# Shaping a minibinder against a YCII-related protein

The target was a YCII-related domain-containing protein from Bacteroidota.

Target sequence: MKEQYLLIARDGKDAGAEERRLNVRPRHLDKIRELKRSGEFLFGGAILDESGIMRGSMILYEVSDRARLDEILKDEPYISGGVWKDIEIVPFRLAKTDF

Starting minibinder: SLSSSERKEILEEIIRGLMEEAKAALARGDDGEAMRLVEQASSGLEKYLGPKEFNTALKQAARFAAGAKSLEEYAKTFLQVIDLNLDPI

This is the structural model for those sequences.
């Protein structure tokens, strides 16, 4: 049985936040590729401000349980590298929309 | 005929091919060719994003590259921003 969790994260508001995201991103992508191979990353995207600048992230995880998600997040470069400063995680159920 | 989604996939493949060629040029020290390829990839990105989003991406890339000390650093910075805008994660 698998569980879905939606992560909504916000970047720092300091002047260095954009550069930090760019610099850390290669390691973040390596982790995402790993999670795609294991089936634990379903999709994600950038949260934009009104000017179209990336200020946060949304990721839908599909994992065995919350403990597995907590393990994943301990290894998350955007957390350890200080890109994400505010993180919300909520249980989720993706709609099929297969009309 | 090609759907909007199918045209974007083809355009992304073209842009990523140019990016890979640019990375190869950087690896062999041909920074001039790398930058030429980055400019071609950027032109493709404009078609991929549309003018409004592209203008934002271009301003971001210029801001980050303002401190570049070499053509190599400049090209690498632009490649990172192009990749981010193709796959915003």

Every structure and change in binding described here was predicted by computation, and none was observed in an experiment.

## The binder's tail and helices 3 and 4

The first mutant carried P88E, in the binder's C-terminal tail, and its predicted affinity was lower. P88 had packed against the target's M54 while its backbone hydrogen-bonded to that of A46, on a target strand. With glutamate there, the complex could not be modelled reliably. Proline's rigid ring may have held the tail in shape for that pairing. The starting design remained the template, the best design so far and the basis for the next mutant.

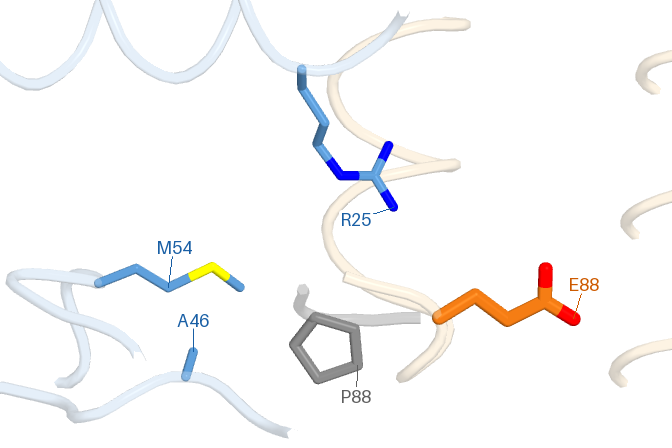
P88E laid onto the earlier design's pose near target R25, A46 and M54, with the old side chain gray, the new one orange and target residues blue. Dashes in these pictures mark polar contacts in a single prediction; the text counts only contacts that most of the models share.

Next came T56E and F64Q, both on binder helix 3, and the pair ranked worse. T56 had hydrogen-bonded to the backbone of target S51 and touched G52, while F64 had lain against target E18, E19 and L22. The mutant's placement was uncertain. Adding a charge beside the target's loop could have hurt, as could removing an aromatic ring from its helix, and this mutant did not separate the two.

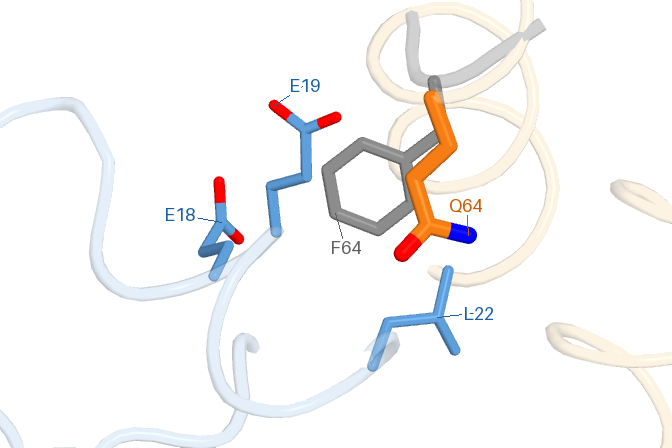
F64Q laid onto the earlier design's pose, with target E18, E19 and L22.

With N85H, on binder helix 4, predicted affinity increased. The asparagine had only grazed the target's M54, whereas the histidine packed against it. A flat ring offers a methionine more surface than a small amide does, which probably explained the gain. This mutant became the template.

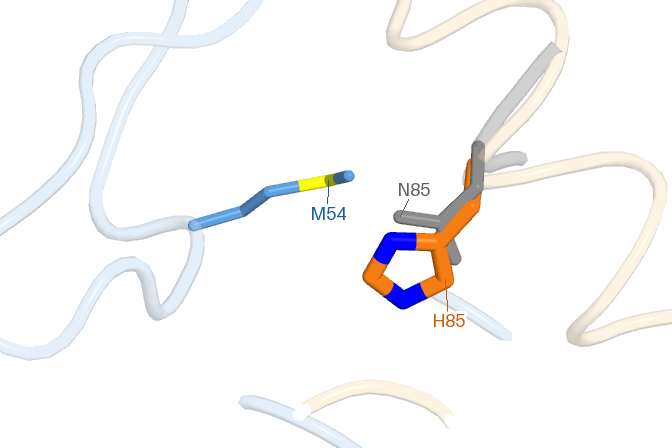
The N85H swap beside target M54.

One position back, L84I was computed to be unfavorable. The leucine had rested on target R25 and M54. Isoleucine kept both and also reached R21, but the binder's I89 lost touch with target G44. Isoleucine branches closer to the backbone, so it may have shifted the seating of helix 4 and the tail beyond it. The template kept its leucine.

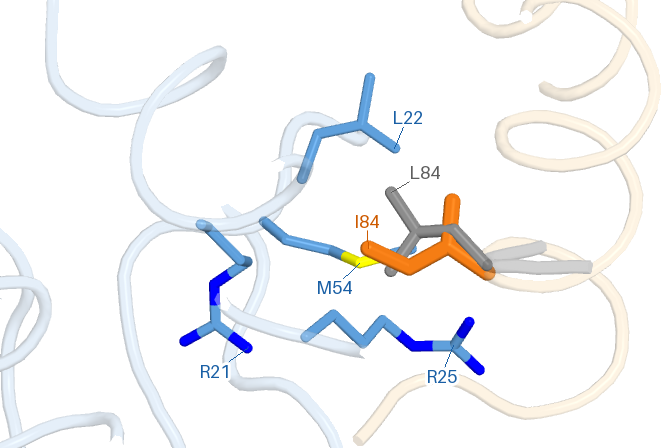
L84I among target R21, L22, R25 and M54.

Back in the tail, P88Q sent predicted affinity far lower. No dependable arrangement emerged to replace the proline's contacts with target A46 and M54. Glutamine is neutral, so charge alone was unlikely to explain the earlier glutamate result. Both swaps had traded a compact ring for a flexible polar chain, suggesting that proline's shape mattered.

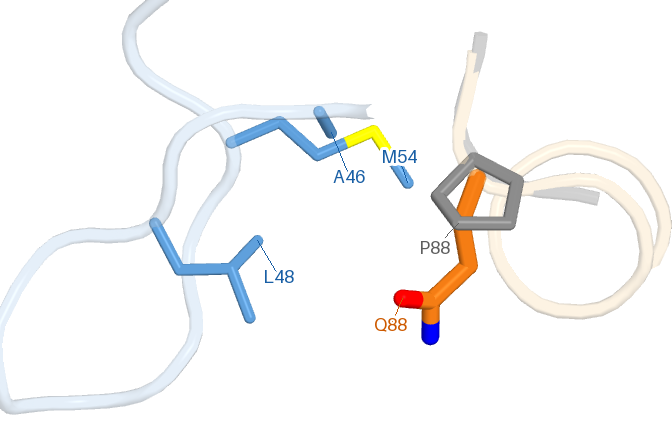
P88Q with target A46, L48 and M54.

## Around the target's E18 and R25

When binder D83, on helix 4, was changed in the swap D83Q, the modelled interface deteriorated sharply. The aspartate had held target R25 through both a salt bridge and a backbone hydrogen bond. The mutant's position on the target was left in doubt. Glutamine can form hydrogen bonds but has no negative charge to offer an arginine, and that loss was the likely cause.

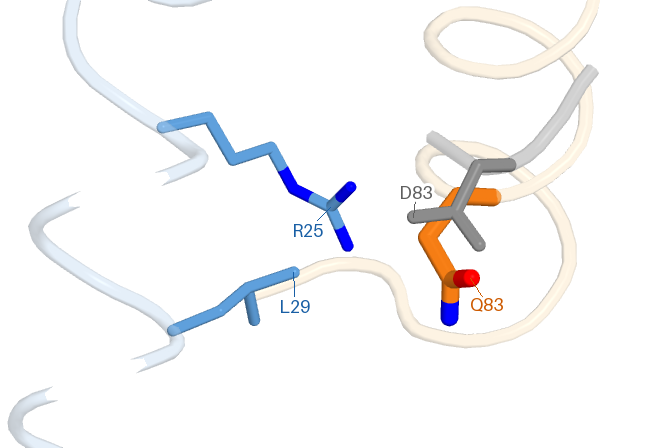
D83Q near target R25 and L29.

The combination of R63Y and L84I ranked far worse. Binder R63, on helix 3, had formed a salt bridge with target E18, and L84 had lain on target R25 and M54. No trustworthy model of the new contacts was obtained. L84I alone had cost less on this same template, so replacing the arginine with an uncharged ring probably added to the damage.

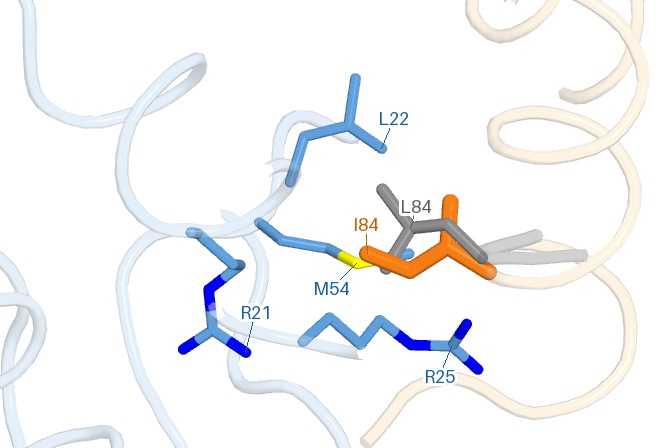
L84I, one of the paired swaps, with target R21, L22, R25 and M54.

For R63S together with D83E, predicted affinity decreased steeply. These binder positions had supplied the salt bridges to target E18 and R25, respectively, and the mutant could not be placed with any certainty. Serine removed the positive charge, while glutamate kept the negative one on a longer arm. Chemistry made the serine the stronger suspect, although neither swap was tested alone.

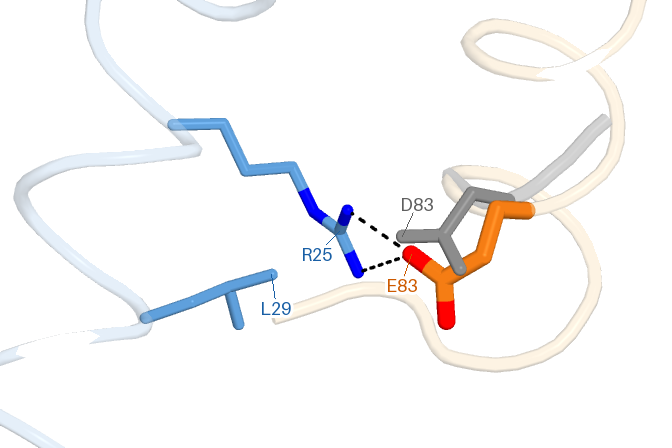
D83E alongside target R25 and L29.

## The target's loop and the surface around L22

T56V, on binder helix 3, was computed to be favorable. Threonine's hydrogen bond to the backbone of target S51 disappeared, and the valine packed against G52 and I53 in the same loop. Valine has nearly threonine's shape, with a methyl in place of the hydroxyl. Nonpolar contact here was apparently worth more than a hydrogen bond that had to compete with water. V56 joined H85 in the template.

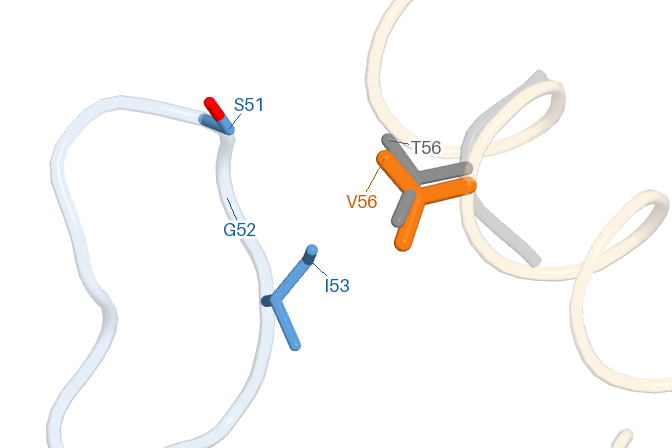
T56V against target S51, G52 and I53.

Two swaps on binder helix 4, Q80M and L84F, gave a much lower predicted affinity. Methionine touched target L22, as the glutamine had. Phenylalanine kept the leucine's contacts with target R25 and M54 and spread onto R21 and L22, while binder V81 came away from L22. The ring may have crowded the helix out of position, though the methionine could also have contributed. Both swaps were dropped.

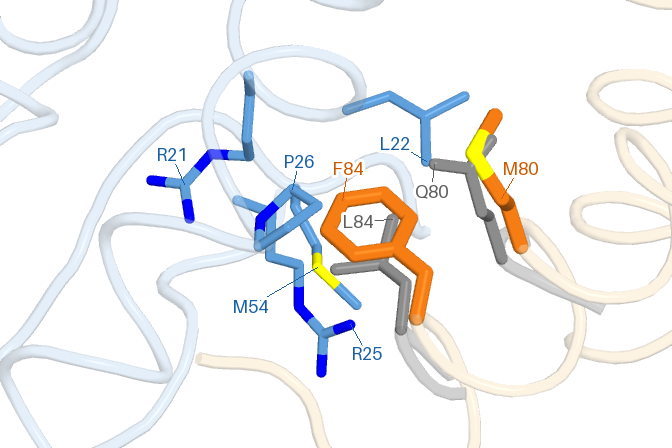
L84F and Q80M with target R21, L22, R25, P26 and M54.

The mutant carrying F64Y and D83E ranked worse. The binder's new tyrosine stayed on target E19 and L22, left E18 and hydrogen-bonded to N23. Its E83 preserved both the salt bridge and the backbone hydrogen bond to target R25. Elsewhere, binder K52 bonded to the backbone of target E50, and binder Q60 and L84 gained contact with L22. These contacts did not explain the decline, and the template stood.

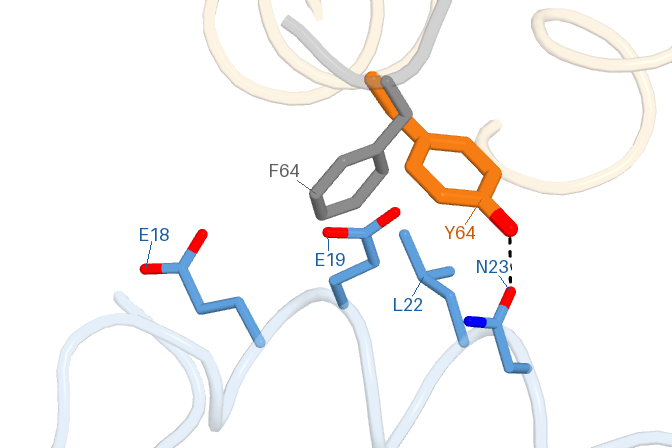
F64Y with target E18, E19, L22 and N23.

Q60W, on binder helix 3, made the modelled interface deteriorate markedly. The glutamine had hydrogen-bonded to target E18, and tryptophan did likewise while also packing against it. Nothing in those contacts accounted for so large a drop. One possibility was that the bulky ring shielded the glutamate from water without enough in return.

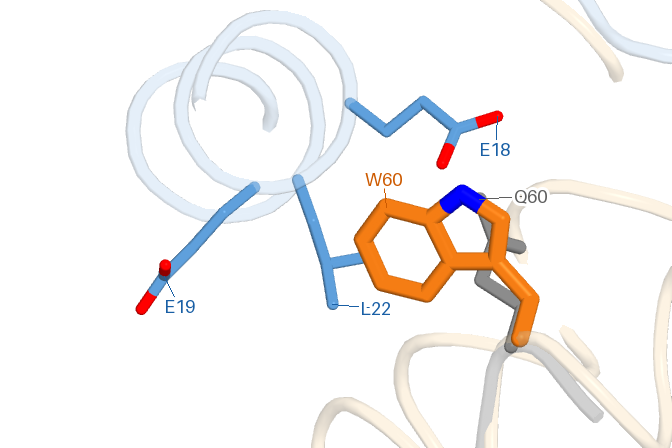
Q60W beside target E18, E19 and L22.

## The tail and the helices behind it

In the binder's tail, D87H lowered predicted affinity. The backbone hydrogen bond to target R25 survived, as it could with many side chains, but binder I89 no longer packed on target I32. Losing a negative charge near the arginine may have mattered, or the tip of the tail may have settled less snugly. The aspartate was retained.

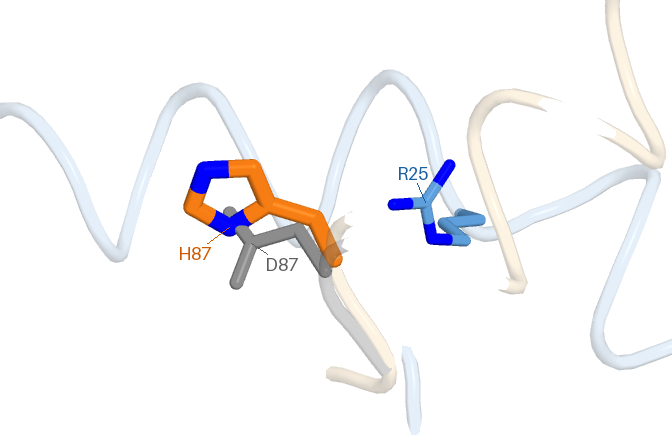
D87H next to target R25.

Q60Y with I89W was computed to be highly unfavorable. Binder Q60 had hydrogen-bonded to target E18. I89, the binder's C-terminal residue, had nestled against target I32, F41 and G44, with its backbone bonded to R25. The prediction gave no clear picture of this complex. Tryptophan may have been too large for the recess, but an aromatic ring at position 60 had already fared badly, so either swap could have been responsible.

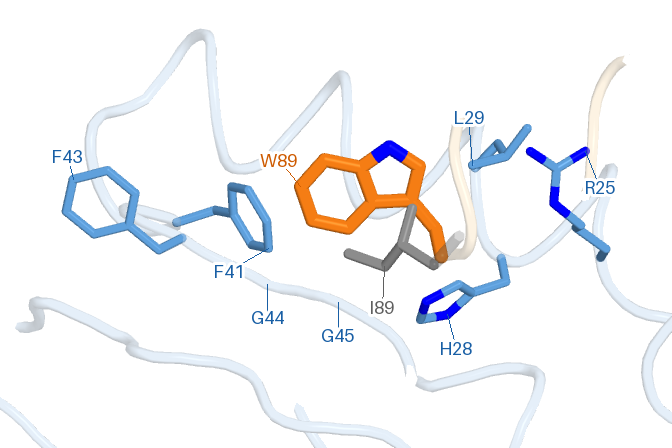
I89W with target R25, H28, L29, F41, F43, G44 and G45.

With G44V on binder helix 2 and T77K on binder helix 4, predicted affinity was far higher. Neither position made lasting contact with the target, before or after. The differences appeared elsewhere: binder Q60 and L84 packed on target L22, binder Q80 hydrogen-bonded to its backbone, and binder F64 left target E18.

The effect was presumably indirect. Replacing a flexible glycine may have steadied the helical bundle, and lysine generally suits a helix better than threonine. Neither swap could be credited alone, and both entered the template.

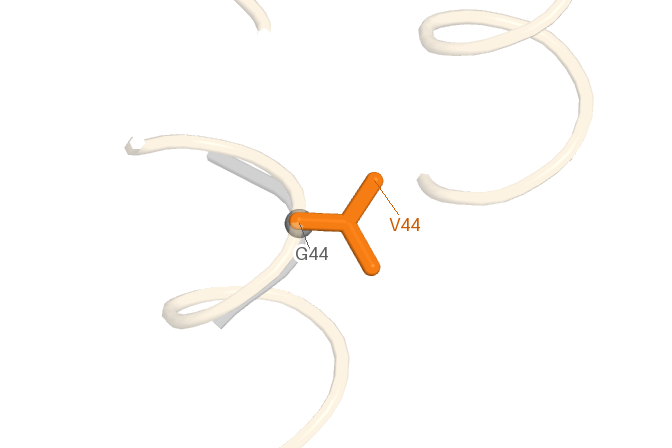
The binder's G44V swap, with no target residue close enough to be drawn.

R63Y paired with V81I brought a large decrease in predicted affinity. The binder's tyrosine made no persistent contact with the target, so the salt bridge to E18 was gone. On helix 4, the isoleucine packed on target L22 just as valine had. The missing charge pair was the likelier cause, in line with the other mutants lacking R63, though the extra bulk at position 81 could not be excluded. Neither swap was kept.

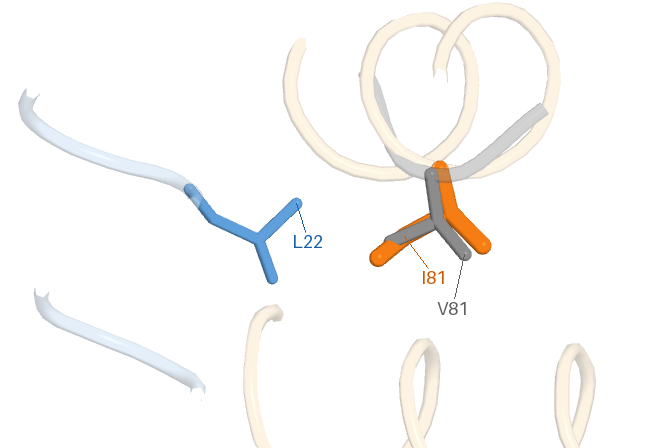
V81I against target L22.

## The interface as a whole

The best design combined G44V, T56V, T77K and N85H. It ranked far better than the start, and its interface was predicted with confidence.

Final minibinder: SLSSSERKEILEEIIRGLMEEAKAALARGDDGEAMRLVEQASSVLEKYLGPKEFNVALKQAARFAAGAKSLEEYAKKFLQVIDLHLDPI

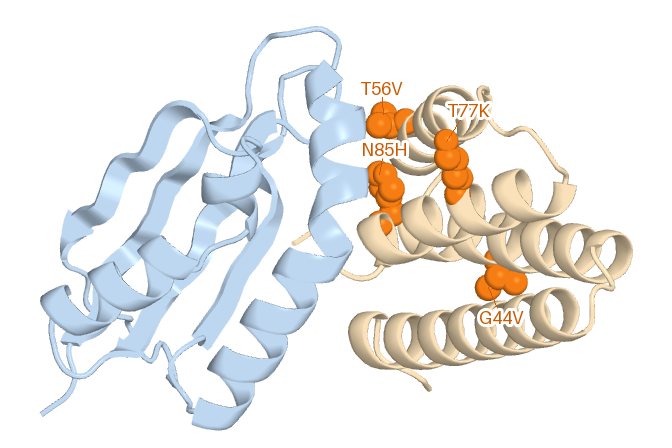
The whole final complex, with the target pale blue, the binder pale orange and side chains that differ from the start as orange spheres.

The predictions favored a binder that covered the target's L22 and M54 with well-fitted side chains. Binder Q60, F64, V81 and L84 gathered around L22, with Q80 bonded to its backbone, while binder L84, H85 and P88 covered M54. Leucine was preferred at position 84, a histidine ring at 85, and a small nonpolar valine at 56, facing target G52 and I53.

They also favored complementary charges: an arginine at binder position 63 for target E18, and an aspartate at 83 for target R25. The evidence for D83 included a single swap, whereas R63 was only ever changed alongside another residue. In the tail, the preferred residues were D87, with its backbone bonded to target R25, P88 to pair with target A46, and I89 to fit against target L29, I32 and G44. Away from the interface, binder V44 and K77 were favored as a pair.

The changes to avoid, by these predictions, were removing either salt bridge, replacing P88 with a flexible polar residue, and putting isoleucine at 84 or tryptophan at 60. Mutants with new aromatic rings at binder positions 60, 84 or 89 all ranked far worse, sometimes despite added contacts. The modelled target seemed to reward a close fit more than extra bulk.